The target is a DNA-binding MarR family transcriptional regulator from Actinomycetospora.

Target sequence: MAEDVGSLALSLHRALALVGAQVEAITAREGVPLPHWLVLAALAADGDLAMGDLVAGTGLNDSTLTRVVDRLATSGLVYRGVDPADRRRVRVSLSDRGRALHVRLAPDVEAVERGLVEDAPVPVVALGHLRPSGDEAGTRAR

Starting binder sequence: GIEQFEAESKSGEDYFVQIVYNNDPEDEELAEELGTPLALYYIFKIPEDGYINDPVEKVENVPAETVYEKVEAFLQA

Here is the predicted structure of the unmutated complex.
């Protein structure tokens, strides 16, 4: 519908709030806020990541991510280290405790997410293919 | 953006500096109230194993224009 195109941002905002609330209801069992979970999940999926890759992968802004990583490190759930290949980069990795926490919560989070996707009237996976519109120097697909 | 670099103190010790300009909606509201963009910075001592888990200096919500001055003051102390 034409109204759906004009309200895409609103629809996605509502969807994020719904999914986030249901995921956080599970992660709160271990005292893990949603932004912390997003970082733990990204590290579990992709391994050690630079701070810039975490920004891109979690969608958190720079200041939120930095505070979340610091809190996770203080809690012993992640490690921060200077990248040996580029000493101007910080890499973040799961600790054994962080990995164990992710293992405890991931099945329930995945089950809730699967239920939401199965009940959706449109294929939710297609949202991951959204790209910036217009001309870009990088020649990326739109 | 996140700005990150190594720096040497006056005494010759190596530190790692992480500077981040606040861009959370809540931080933008505080910046408007204070009349200046905000930033945070963390300073880490670099151990032999390269892990930098606990900053030796952690400062948040400062005027962005003061960040380099504050970091320099730390390094020269």
């Amino acid at each position: 519908m034409a109204e759906d195109v004009g309200s895409l941002a609103l629809s996605l905002h509502r969807a994020l709030a719904l999914v986030g609330a249901q995921v956080e209801a599970i992660t709160a069992r271990e005292g893990v806020p949603l932004p912390h979970w997003l970082v733990l999940a990204a590290l579990a999926a992709d391994g050690d990541l630079a701070m810039g890759d975490l920004v891109a992968g979690t969608g958190l802004n720079d200041s939120t991510l930095t505070r979340v990583v610091d809190r996770l490190a203080t809690s012993g759930l992640v490690y921060r280290g200077v990248d040996p290949a580029d000493r101007r980069r910080v890499r973040v990795s799961l600790s054994d405790r962080g990995r164990a926490l992710h293992v405890r919560l991931a099945p329930d989070v995945e089950a809730v997410e699967r239920g939401l996707v199965e009940d959706a009237p449109v294929p939710v996976v297609a949202l991951g293919h959204l790209r910036p519109s217009g001309d870009e120097a990088g020649t990326r697909a739109r | 953006g996140i700005e990150q670099f190594e720096a040497e103190s006056k005494s010759g010790e190596d530190y790692f500096v992480q500077i981040v300009y606040n861009n959370d909606p809540e931080d933008e509201e505080l910046a408007e109230e204070l009349g200046t963009p905000l930033a945070l910075y963390y300073i880490f001592k670099i151990p032999e194993d390269g892990y930098i888990n606990d900053p030796v200096e952690k400062v948040e919500n400062v005027p962005a224009e003061t960040v380099y001055e504050k970091v320099e003051a730390f390094l020269q102390a």

All structures and changes in binding described here were computed, and none was checked by experiment.

The first variant combined E6Y and L40S. Glu6, on the binder's first strand, had formed a salt bridge with the target's Arg87, while Leu40, on the third, lay against target Arg67. The predicted direction of binding was sharply downward. No reliable complex emerged, and the two effects could not be separated. The starting design remained the baseline, the best design so far.

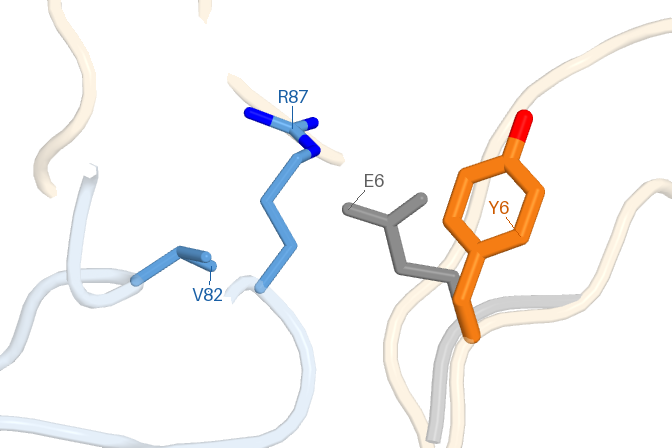
E6Y overlaid on the earlier pose near target Val82 and Arg87, with the old side chain gray, the new one orange and target residues blue. Only one of the repeated predictions is pictured each time, with dashes for its possible hydrogen bonds; the text goes by what most predictions agree on, which may be fewer bonds.

Q18M replaced a second-strand glutamine that only grazed the target's Met51, Thr66, Arg80 and Val90. The outcome was no real change in predicted binding. Methionine packed against Met51 and Val90, but this nonpolar contact apparently offered no net advantage, and the substitution was not kept.

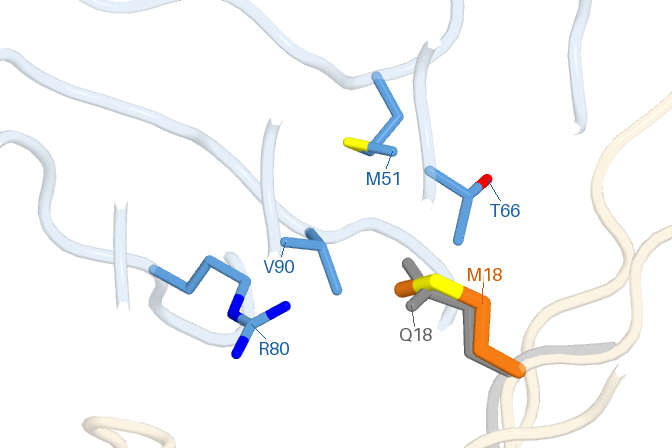
Q18M beside target Met51, Thr66, Arg80 and Val90.

F16M, on the same strand, removed a ring that rested on the target's Val82, Arg88 and Val90. For this variant, the predicted strength of binding grew, and it became the baseline. Methionine retained only the Val90 contact, and binder Gln4 lost a hydrogen bond to the Arg88 backbone. The contacts do not explain the gain, though a flexible chain may fit here more easily than a ring.

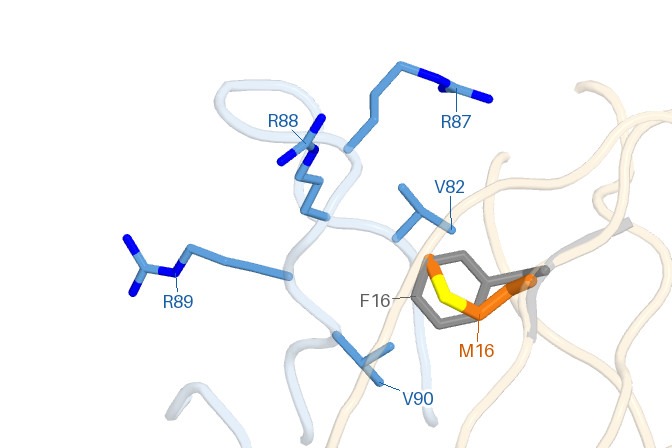
F16M with target Val82, Arg87, Arg88 and Val90.

I52L altered a loop residue that made a backbone hydrogen bond with the target's Arg80 and packed against Arg80, Gly81, Val82 and Val90. Modelled binding moved in neither direction, and the baseline stood. Leucine preserved the bond and all the packing except that on Val82, suggesting that either isomer could fill this site.

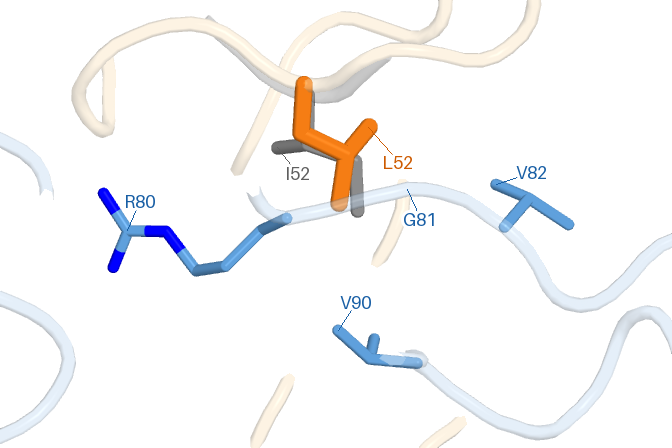
I52L among target Arg80, Gly81, Val82 and Val90.

Y42K exchanged a third-strand tyrosine lying on the target's Thr66 and Asp70. The outcome was a large loss of predicted binding, and the variant was discarded. It had no dependable pose. Although lysine might in principle pair with Asp70, this helical surface probably needed the broad face of the ring.

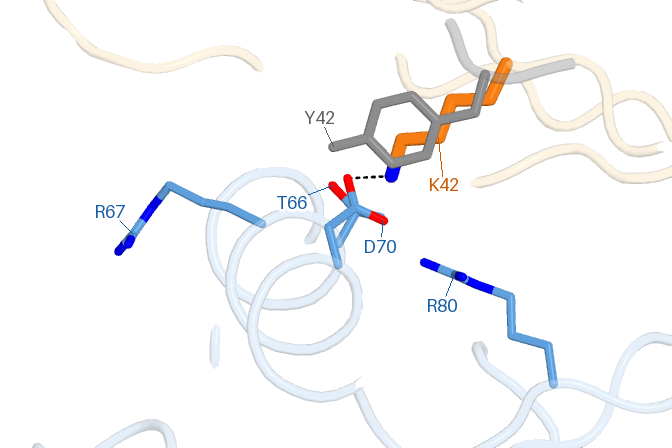
Y42K near target Thr66, Arg67, Asp70 and Arg80.

I2R came with D24Q. First-strand Ile2 had packed on the target's Met51 and Asp62, while Asp24, in a loop, hydrogen-bonded to target Ser63 and Thr64 and paired with Arg67. Computed binding strength shrank greatly, so neither was kept. The new arginine added a salt bridge to Asp62 and a hydrogen bond to Thr66, but the glutamine held only a bond from its backbone to Arg67. The new links may not have repaid the loss of the aspartate's network.

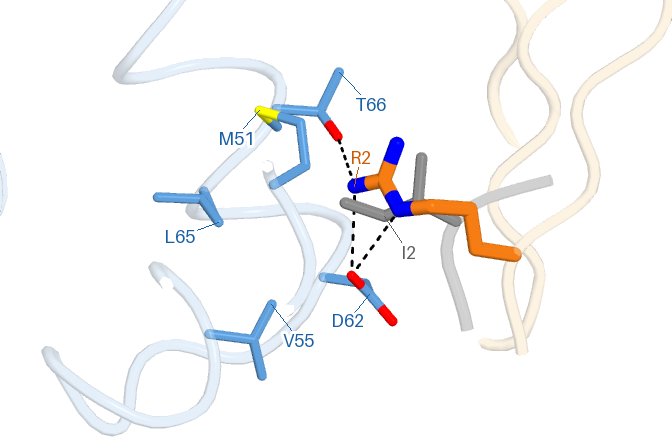
I2R with target Met51, Asp62 and Thr66.

The next variant carried V20D, P55A, E60Q and N61G. Second-strand Val20 had rested on the target's Asp62, Ser63 and Thr66, and fourth-strand Glu60 paired with target Arg67. The binder's Pro55 and Asn61 made only glancing contact. Predicted binding went steeply downward, leaving the baseline in place. No credible pose remained. An acid beside Asp62 and the removal of a charge facing Arg67 were both plausible causes.

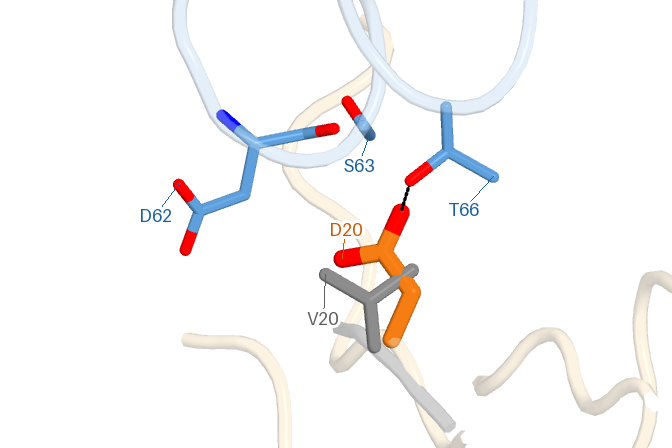
V20D facing target Asp62, Ser63 and Thr66.

N23F, I52V, E60Y and N61Q were made together. The backbone of loop residue Asn23 had bonded to the target's Asn61 and Ser63. Ile52 sat by target Val82 and Val90, Glu60 paired with target Arg67, and the binder's own Asn61 brushed that arginine. The outcome was a severe predicted loss, and the set was dropped. With no trustworthy complex, the cause was uncertain, although Glu60 had again lost its charge.

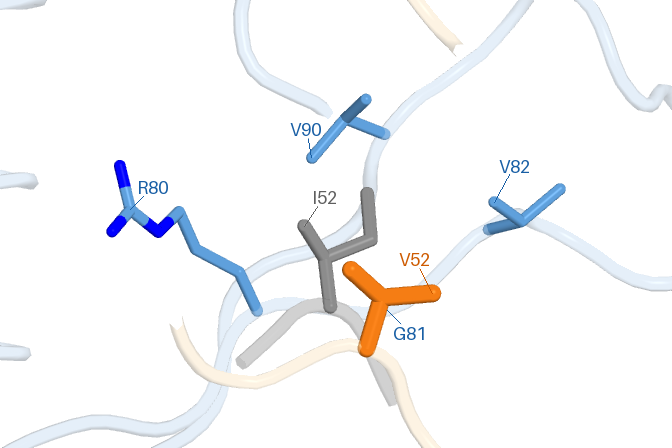
I52V overlaid on the earlier pose near target Arg80, Gly81, Val82 and Val90.

E6Q removed the charge from the binder's salt bridge with target Arg87. For this variant, the expected strength of binding persisted, and the baseline was unchanged. Glutamine hydrogen-bonded to the Arg87 backbone instead, so a neutral polar contact seemed sufficient.

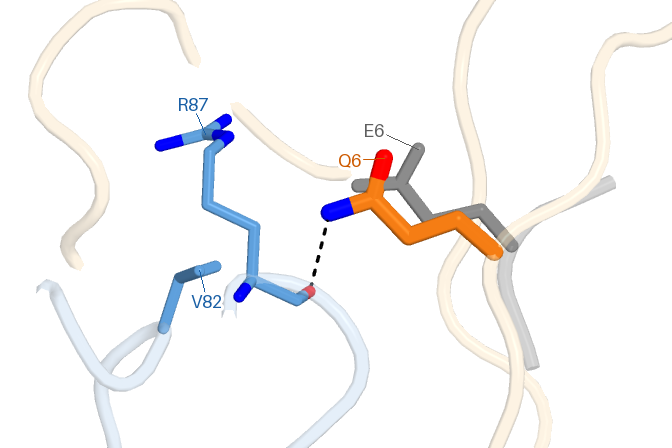
E6Q near target Val82 and Arg87.

Q4E, V20I, L40T and Y42A affected three strands. Gln4 had touched the target's Val90, while Val20, Leu40 and Tyr42 covered the target helix from Asp62 to Asp70. The predicted trend was strongly downward, and the variant was set aside. It could not be placed with confidence. Losing the Tyr42 ring was a likely contributor, though not isolated here.

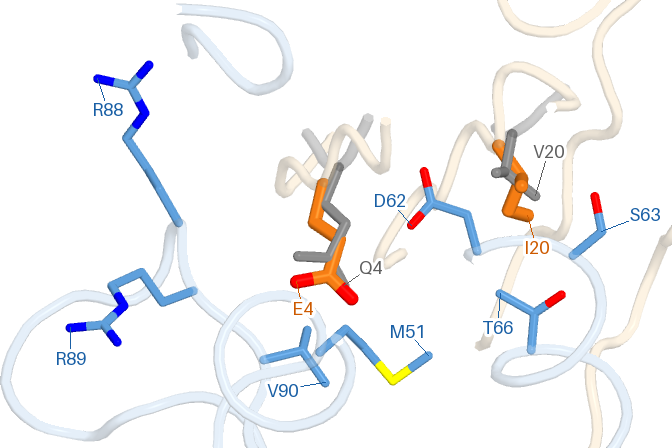
Q4E and V20I with target Met51, Asp62, Ser63, Thr66, Arg88 and Val90.

D27N and F44I changed a helix aspartate paired with the target's Arg67 and a third-strand phenylalanine lying on target Arg80. The outcome was a large loss of modelled binding, and neither was retained. No reliable pose was found. Arginine pairs well with both carboxylates and aromatic faces, so either removal could have mattered.

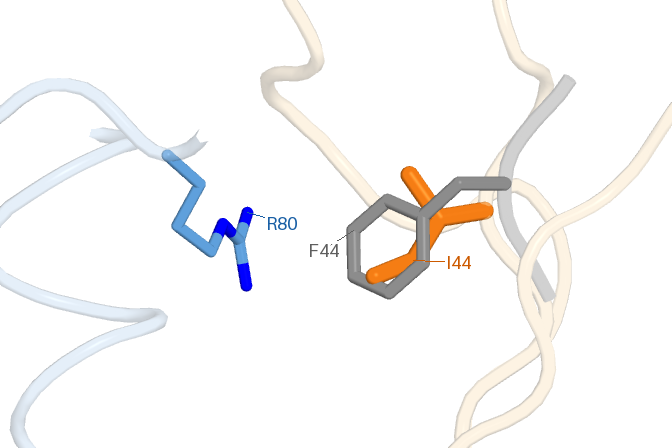
F44I beside target Arg80.

Q4R, M16Y, Q18E and I52F surrounded the target's Val90, which Gln4, Met16 and Ile52 had packed against and Gln18 had grazed. Predicted binding strength shrank drastically, and the baseline stayed. The complex was too uncertain to interpret, but two rings and two charges may have overloaded this nonpolar patch.

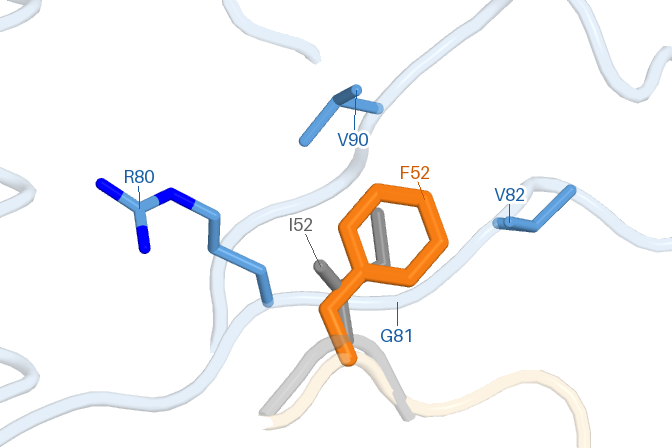
I52F among target Arg80, Gly81, Val82 and Val90.

I46L, Y51Q, I52M and P55D all fell in binder loop positions. Ile46 had touched the target's Val82, Tyr51 its Tyr79, and Ile52 its Arg80 to Val82 and Val90, while Pro55 skimmed its Asp70 and Arg80. Computed binding headed far downward, and the variant was abandoned. Leu46 and Met52 kept their packing, but position 52 lost its backbone bond, and Gln51 and Asp55 made no lasting contact. The salt bridges of binder Lys58 and Glu60 also vanished, suggesting that the disturbance spread beyond the loop.

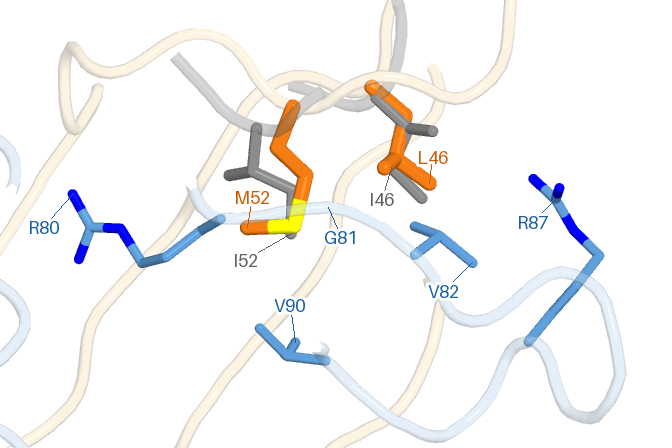
I52M and I46L with target Arg80, Gly81, Val82, Arg87 and Val90.

D27W, L40A, F44Y and G50L followed. Asp27 and Leu40 had engaged the target's Arg67, Phe44 lay on its Arg80, and loop residue Gly50 made a backbone bond with its Val82. The outcome was a heavy predicted loss, so the baseline held. Tyr44 added a hydrogen bond to Arg80, and Leu50 packed on Val82 and Pro84. However, Trp27 merely leaned on Arg67 and Ala40 lost contact, so a weaker hold on that arginine may have outweighed the additions.

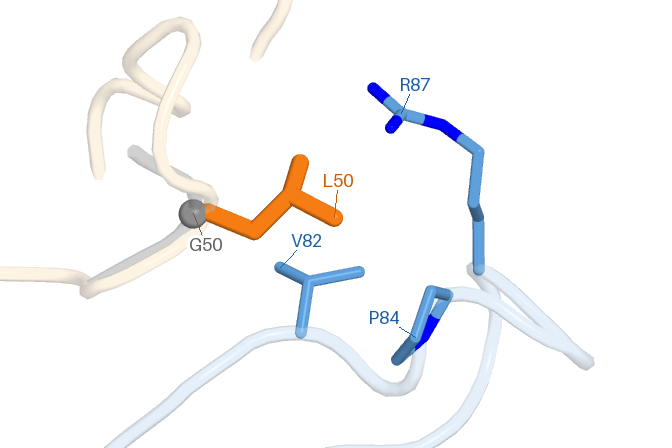
G50L near target Val82, Pro84 and Arg87.

Another variant joined G1H, E6Q, V20H and Y42K. The Gly1 backbone had bonded to the target's Asp62, Glu6 paired with its Arg87, and Val20 and Tyr42 both touched its Thr66. Expected binding strength shrank markedly, and nothing was carried forward. No convincing pose formed. Y42K, damaging by itself, could have accounted for this.

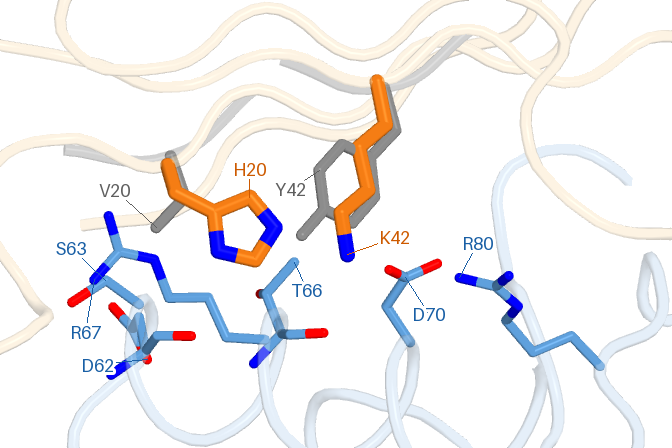
V20H and Y42K overlaid on the earlier pose near target Asp62, Ser63, Thr66, Arg67, Asp70 and Arg80.

K58I replaced the fourth-strand lysine that formed a salt bridge with the target's Asp70. The predicted direction was downward, and lysine was retained. Isoleucine scarcely reached Asp70, and binder Leu40 slipped off target Arg67. A short hydrocarbon side chain was probably a poor substitute for the charge pair.

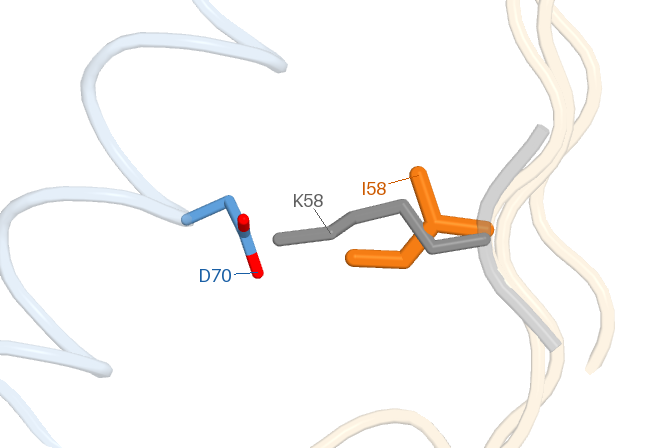
K58I opposite target Asp70.

Q4Y was paired with I52L. Gln4 had touched the target's Val90, and Ile52 lay along its Arg80 to Val82 and Val90. The outcome was a gain in predicted binding, making this the new baseline. Tyr4 spread across target Met51, Arg88 and Val90, while Leu52 kept the backbone bond to Arg80. Since I52L alone had been neutral, the ring's wider packing was the likelier source.

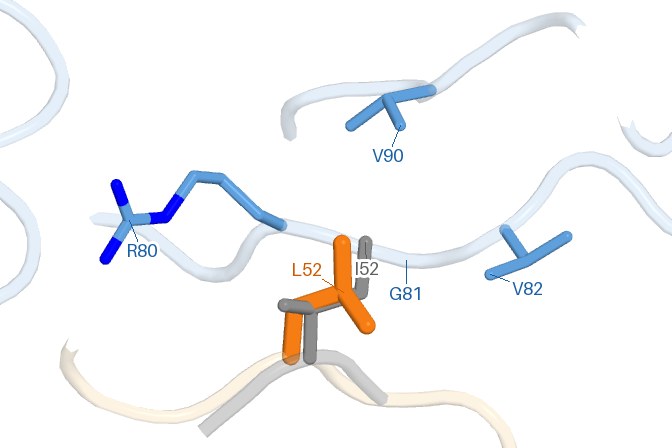
I52L with target Arg80, Gly81, Val82 and Val90.

D14P, N22G, D27E and G50R were then combined. Second-strand Asp14 had no stable target contact, loop residue Asn22 touched the target's Ser63, Asp27 paired with its Arg67, and Gly50 bonded to its Val82 backbone. Predicted binding strength grew, and all four were adopted. Glu27 kept the salt bridge and reached Ser63, and Arg50 kept the backbone bond while packing on Val82. Pro14 stayed clear of the target and Gly22 only brushed Ser63. Extending contacts while preserving existing ones may have helped, but no single substitution could be credited.

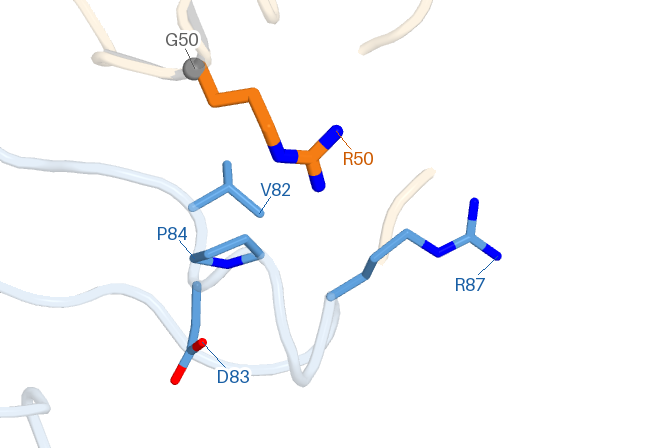
G50R beside target Val82, Asp83, Pro84 and Arg87.

This last variant was the best overall. It carried Q4Y, D14P, F16M, N22G, D27E, G50R and I52L, had a confidently modelled interface, and was predicted to bind far better than the starting design.

Final binder sequence: GIEYFEAESKSGEPYMVQIVYGNDPEEEELAEELGTPLALYYIFKIPEDRYLNDPVEKVENVPAETVYEKVEAFLQA

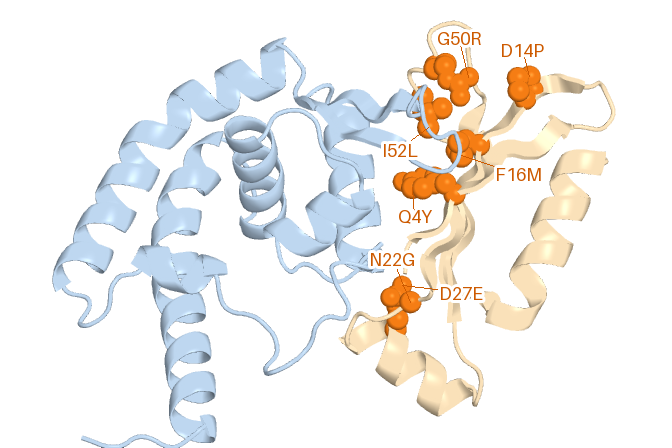
The final complex, with the target pale blue, the binder pale orange and side chains that differ from the start as orange spheres.

Along the target's helix, the predictions favored matched charges around close packing. Binder Asp24, Glu27 and Glu60 paired with target Arg67, Lys58 paired with target Asp70, and Val20 and the Tyr42 ring covered target Thr66. Along the target's strands, they favored backbone bonds from binder positions 50 and 52 to Val82 and Arg80, with leucine or isoleucine at 52, methionine at 16 and tyrosine at 4 on the nonpolar surface of target Met51, Val82 and Val90. Binder Phe44 and Tyr51 stayed against target Arg80 and Tyr79, and position 6 accepted glutamate or glutamine.

The clearest things to avoid were lysine in place of Tyr42 and isoleucine in place of Lys58. Every variant that removed an acid facing target Arg67 or replaced Val20 was also predicted to bind far worse, although those substitutions always came with others.